The target is an RNase H type-1 domain-containing protein from the Patescibacteria group, and the sequence used may be a single domain of it. Its site spans helices, several strands and the loops that join them, with charged, polar and nonpolar side chains close together.

Target sequence: MKKIIIYTDGGSRNNPGIAGAGVFISDEKGNELKKAKKFLGIQTNNWAEYEALIIGLEKAKGLLGSEIGNTEVEVRMDSQLIVRQINGEYRVKEPSLFQQFVKVNNLKVNFPHIQFVHIPRAENKEADRLANEAMDAK

The binder is an antibody Fv, which starts as: VH: EVQLVESGGGLVQPGGSLRLSCAASGFSVSSYAIHWVRQAPGKGLEWVASIRTAGGVTSYADSVKGRFTISADTSKNTAYLQMNSLRAEDTAVYYCARNIGNIFAYSTKYLDYWGQGTLVTVSS VL: DIQMTQSPSSLSASVGDRVTITCRASQSYSNNLAWYQQKPGKAPKLLIYSGDLLQSGVPSRFSGSRSGTDFTLTISSLQPEDFATYYCQQHRFNIITFGQGTKVEIK

Binder residues carry H: for the heavy chain or L: for the light chain, and residues without a prefix belong to the target. Numbering runs sequentially along each chain and follows no antibody scheme. All structures and binding changes here are computed, and none is measured in the lab. Each step makes one substitution in the running best, which at first is the starting design.

Step 1. Per the prediction, H:S107D appears to compromise binding severely. The CDR-H3 serine hydrogen-bonds to N87 and rests against F116. With aspartate, the complex has no reliable modelled arrangement, so there are no new contacts to compare. A plausible cause is the cost of burying a negative charge beside an aromatic ring.

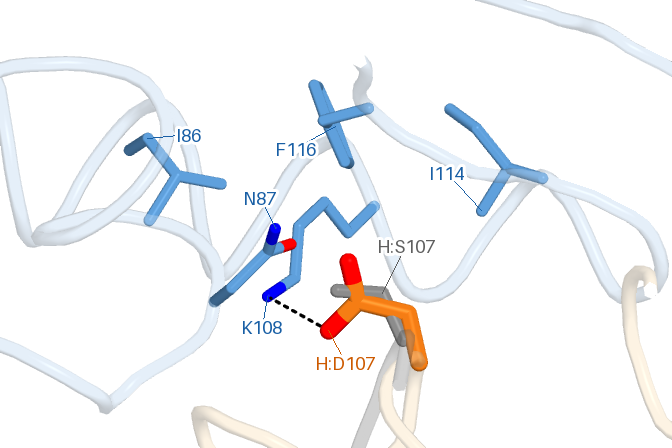
H:S107D near I86, N87, K108 and F116, with the old side chain in gray, the new one in orange and target residues in blue. The close-ups each come from a single predicted structure, whose polar contacts are dashed; the discussion ignores those that don't recur across predictions.

Step 2. Next comes L:Y29E, and the resulting binder is predicted to be about as tight as the running best. The CDR-L1 tyrosine lies against I119. Glutamate instead forms a salt bridge with R76, while sitting close to the like charge of E74. These gains and losses seem to cancel, and tyrosine stays.

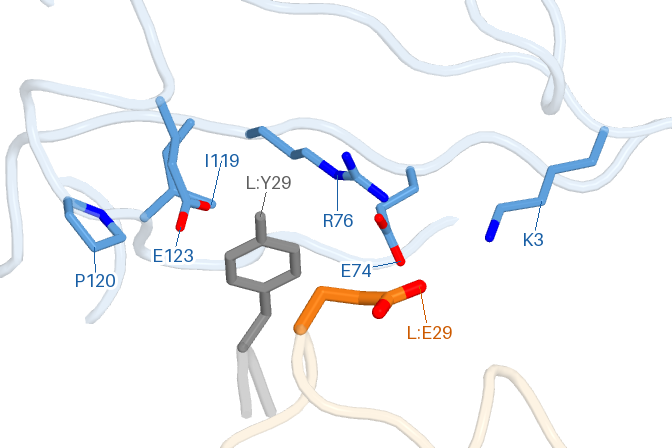
L:Y29E with E74, R76 and I119.

Step 3. Here is what L:S50Y does to this binder: it lowers predicted affinity sharply. The CDR-L2 serine hydrogen-bonds to E89 and, through its backbone, to R84. The tyrosine variant yields no dependable model of the complex. The ring may be too large for a position this close to the target.

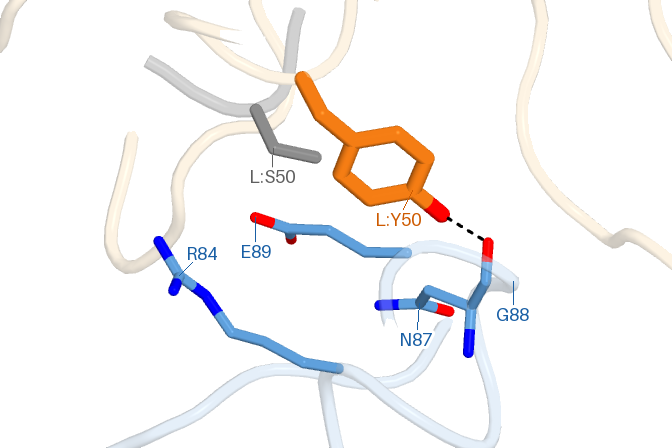
L:S50Y with R84, N87, G88 and E89.

Step 4. The H:F104I form is expected to grip the target about as tightly as the running best. In CDR-H3, phenylalanine leans on N105 and makes a backbone hydrogen bond to K108. Isoleucine keeps the first contact and loses the second, while L:F93 slips away from K3. Neither loss seems to cost much, and the substitution is not kept.

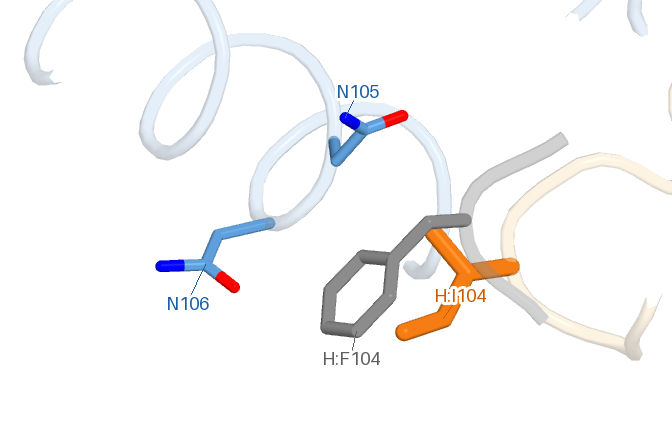
H:F104I beside N105 and N106.

Step 5. With L:Y29L, the binder is modelled to bind the target less readily. Tyrosine's contact with I119 disappears, and leucine only grazes E74, R76, V117 and H118. Glutamate offers a salt bridge in exchange for the ring, whereas leucine appears to offer nothing comparable on this largely polar patch.

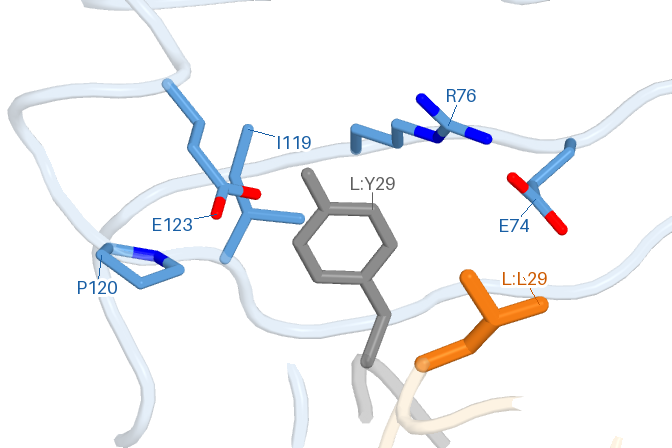
L:Y29L with E74, R76, I119 and E123.

Step 6. The H:V57I variant is much like the running best in predicted binding. Valine and isoleucine both sit against P112 from CDR-H2. The extra carbon finds no new partner, which suggests that valine already covers the proline well enough, and valine remains.

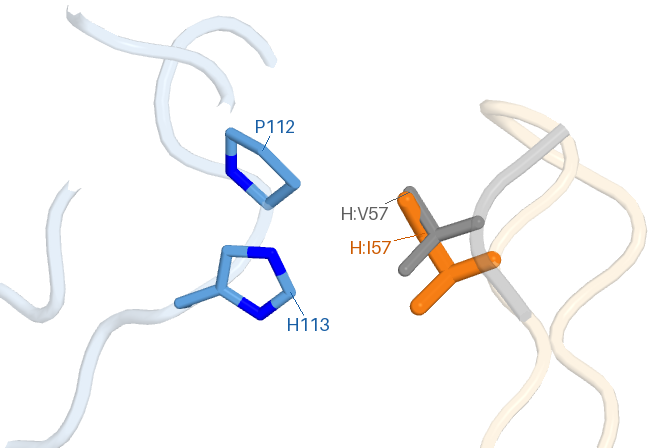
H:V57I next to P112 and H113.

Step 7. Per the model, H:T108V appears to boost binding. Threonine and valine both press against N87 from CDR-H3, and elsewhere L:F93 loses touch with K3, so the contacts alone do not explain the gain. Threonine's hydroxyl makes no hydrogen bond to the target, and a methyl group of similar size may be cheaper to bury. This design becomes the running best.

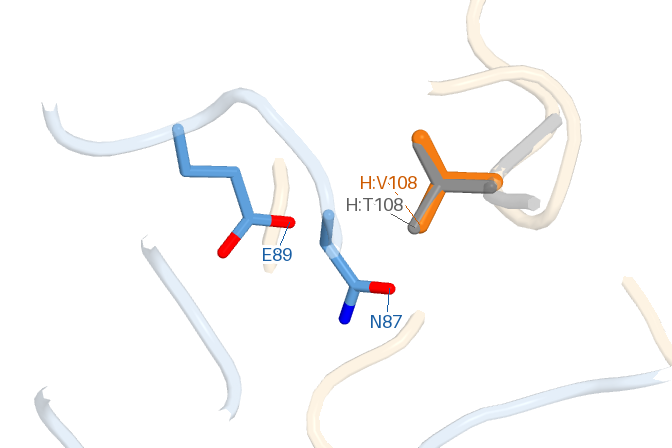
H:T108V with N87 and E89.

Step 8. L:L53G is evaluated next, and it gives a far looser predicted binder than the running best. The CDR-L2 leucine lies across R84 and E89, whereas glycine keeps no lasting contact. L:F93 regains K3, but H:Y106 loses its packing against K108 and its hydrogen bonds to the backbones of K108 and F111. Removing the leucine seems to unsettle the heavy chain's hold as well.

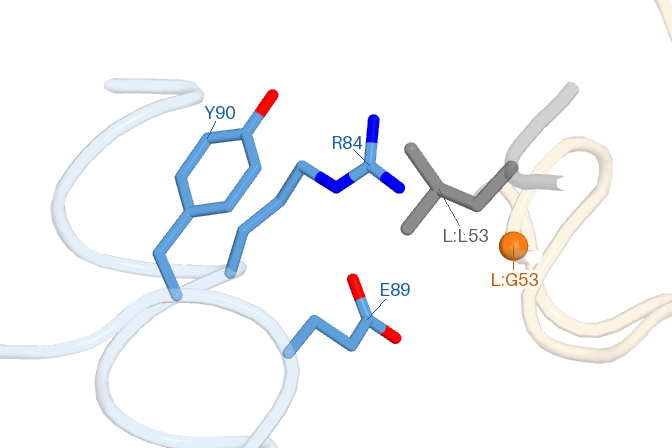
L:L53G with R84, E89 and Y90.

Step 9. As for L:R92Y, it raises computed affinity. In the running best, this CDR-L3 arginine sits near K3, another positive charge. Tyrosine is neutral and hydrogen-bonds to that lysine, so a likely repulsion gives way to a favorable contact. L:F93 also returns to K3, and H:R52 gains a hydrogen bond to the P112 backbone. The substitution joins H:T108V in the running best.

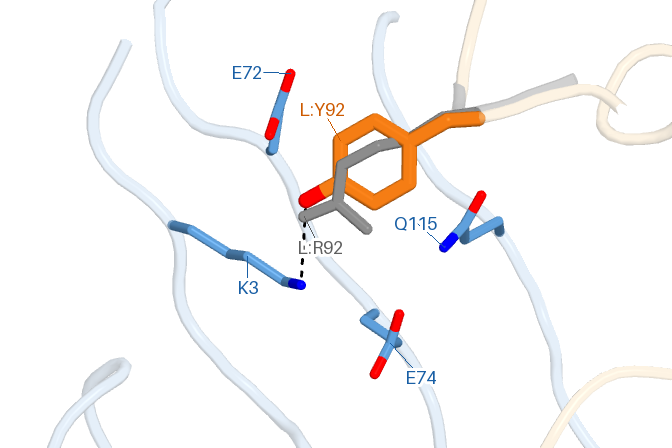
L:R92Y with K3, E72, E74 and Q115.

Step 10. The H:F104H form grips the target about as tightly as the running best in the prediction. Histidine reproduces both of phenylalanine's contacts, resting on N105 and bonding to K108 through its backbone. A more polar ring seems to make little difference here, and phenylalanine stays.

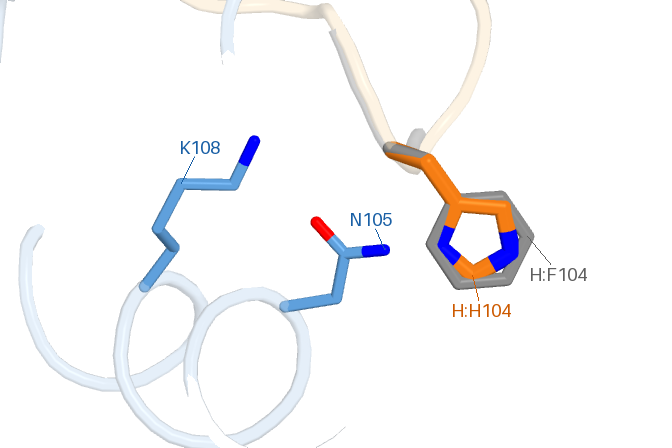
H:F104H with N105 and K108.

Step 11. Carrying L:S50H, the binder is expected to bind far less readily. Serine's hydrogen bonds to R84 and E89 are replaced by one to the N87 backbone and by packing against E89. The heavy chain shifts too: H:F104 leaves N105 and K108 for V109, H:R52 moves from the backbone of P112 to that of V109, and H:Y106 meets G88. Together with the tyrosine result, this suggests that a ring here pushes the binder out of register.

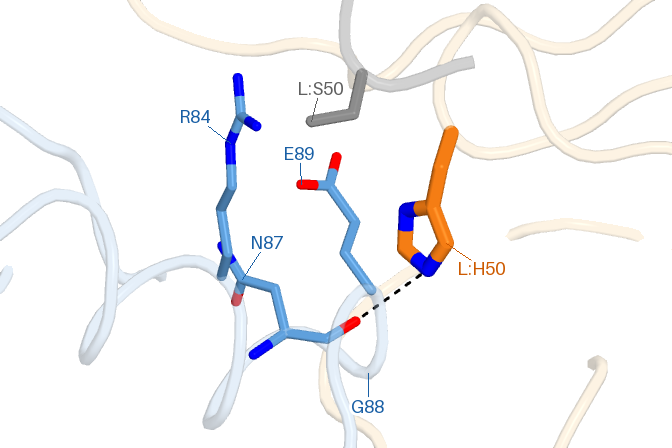
L:S50H with R84, N87, G88 and E89.

Step 12. The H:S107Q variant is a stronger predicted binder than the running best. Glutamine keeps serine's hydrogen bond to N87 and its contact with F116. It adds hydrogen bonds to K108 and the I86 backbone, and lies along K108 and I114, although H:R52 loses its bond to P112. Unlike aspartate, glutamine is uncharged and can both donate and accept hydrogen bonds, which, with its longer reach, probably suits this mixed pocket. It is carried forward with H:T108V/L:R92Y.

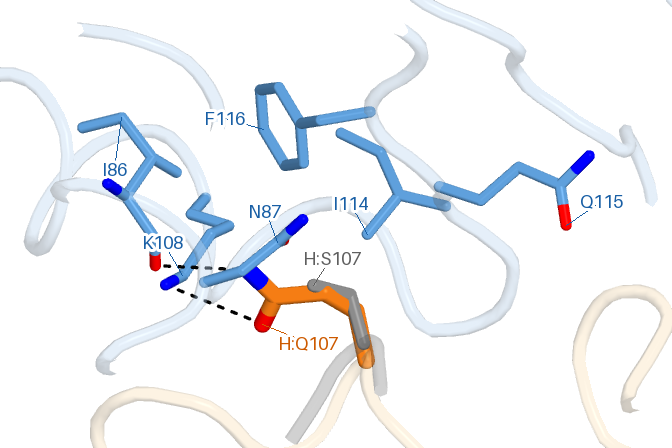
H:S107Q among I86, N87, K108, I114 and F116.

Step 13. By the computed result, L:D52I appears to compromise binding. The CDR-L2 aspartate forms a salt bridge with R84, which isoleucine merely brushes. The backbone hydrogen bond from L:S50 to R84 also goes. The likely cost is leaving the arginine without its opposite charge.

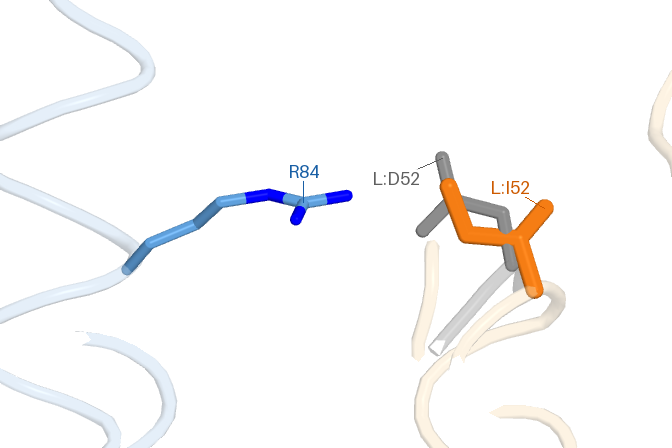
L:D52I facing R84.

Step 14. The substitution under evaluation is H:Y110F, and the result is modelled to bind about as tightly as the running best. Neither ring at this CDR-H3 position makes a persistent contact with the target, and tyrosine stays. The L:S50 backbone bond to R84 is lost here too, which suggests that this bond matters little by itself.

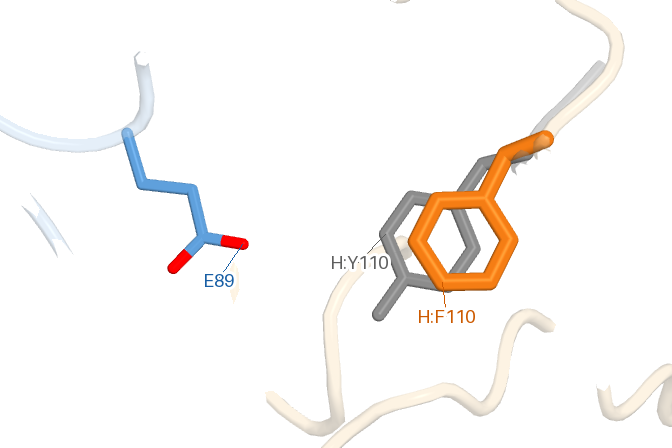
H:Y110F with E89.

Step 15. The effect of L:L53Y is to lower predicted affinity. Tyrosine stays against E89 and adds a hydrogen bond to its backbone, but gives up leucine's contact with R84, and L:S50 again loses its bond to that arginine. Glycine also leaves R84 uncovered, so spanning both target side chains seems to be worth more than an added hydrogen bond.

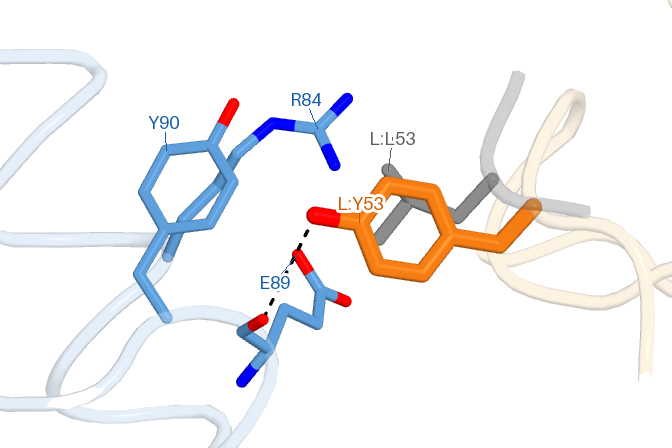
L:L53Y with R84, E89 and Y90.

Step 16. The L:N94V form is predicted to hold the target about as tightly as the running best. The CDR-L3 asparagine hydrogen-bonds to H113, while valine makes only glancing contact with it. The bond apparently adds little, perhaps because water can replace it. Asparagine is retained.

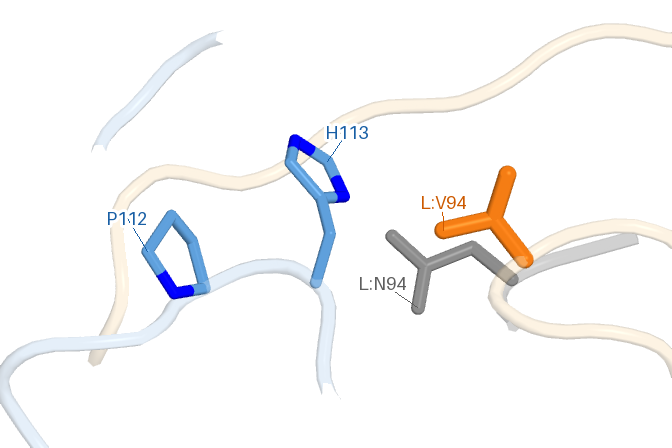
L:N94V beside P112 and H113.

Step 17. With H:F104L, the binder is expected to bind much as before. In the running best, phenylalanine's one steady contact is its backbone hydrogen bond to K108, and leucine preserves it. As with isoleucine and histidine, the choice of side chain seems to matter little, and the substitution is not kept.

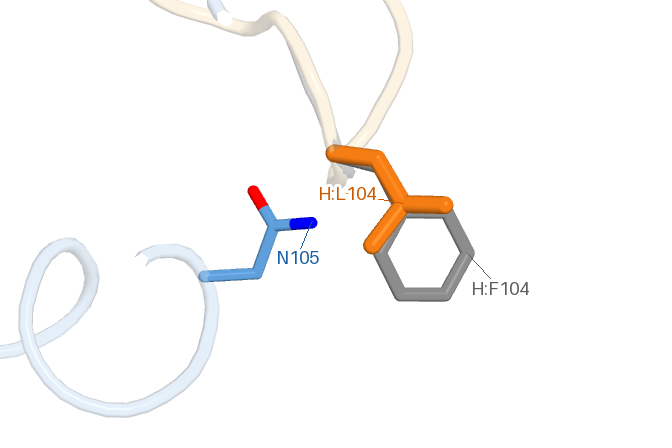
H:F104L next to N105.

The best design overall is H:S107Q/H:T108V/L:R92Y. It is predicted to bind far better than the starting design, and its interface is modelled with confidence.

Final sequence: VH: EVQLVESGGGLVQPGGSLRLSCAASGFSVSSYAIHWVRQAPGKGLEWVASIRTAGGVTSYADSVKGRFTISADTSKNTAYLQMNSLRAEDTAVYYCARNIGNIFAYQVKYLDYWGQGTLVTVSS VL: DIQMTQSPSSLSASVGDRVTITCRASQSYSNNLAWYQQKPGKAPKLLIYSGDLLQSGVPSRFSGSRSGTDFTLTISSLQPEDFATYYCQQHYFNIITFGQGTKVEIK

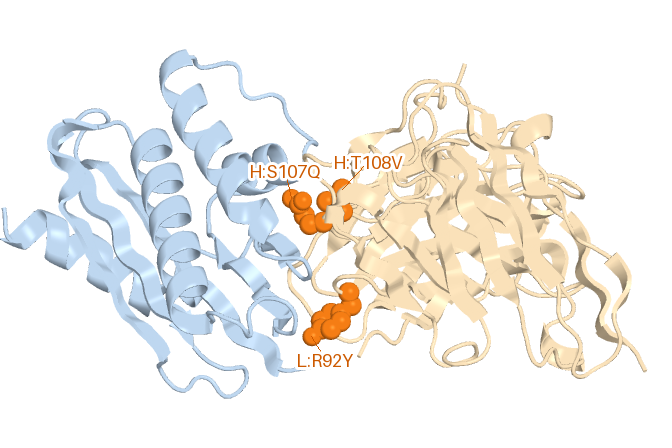
The whole final complex, with the target in pale blue, the binder in pale orange and the side chains that differ from the start as orange spheres.

Against this target, the predictions favor a CDR-H3 that fills the pocket lined by I86, N87, K108, I114 and F116. A long, neutral hydrogen-bonding side chain suits H:107, where glutamine does best and aspartate does very poorly. Beside it, nonpolar valine at H:108 is preferred to threonine against N87.

Around R84 and E89, the predictions favor the original CDR-L2 residues: a small serine at L:50, an aspartate at L:52 to pair with the arginine, and a leucine at L:53 that covers both target side chains. Rings at L:50, loss of the charge at L:52, and glycine or tyrosine at L:53 are all changes to avoid.

Near K3, the models prefer a neutral hydrogen-bonding tyrosine at L:92 to a positive charge. At L:29, tyrosine, which in the final design meets I119 and P120 and hydrogen-bonds to E123, does about as well as a glutamate reaching R76, while leucine falls short. L:F93 spreads across the strands at K3, E72 to E74, I114 and Q115, and H:Y106 bonds to the backbones of K108 and F111. Both look central, though neither is tested by substitution. H:57, H:104, H:110 and L:94 tolerate the replacements tried with no predicted gain, so the predictions favor concentrating on fit and charge around N87, R84 and K3.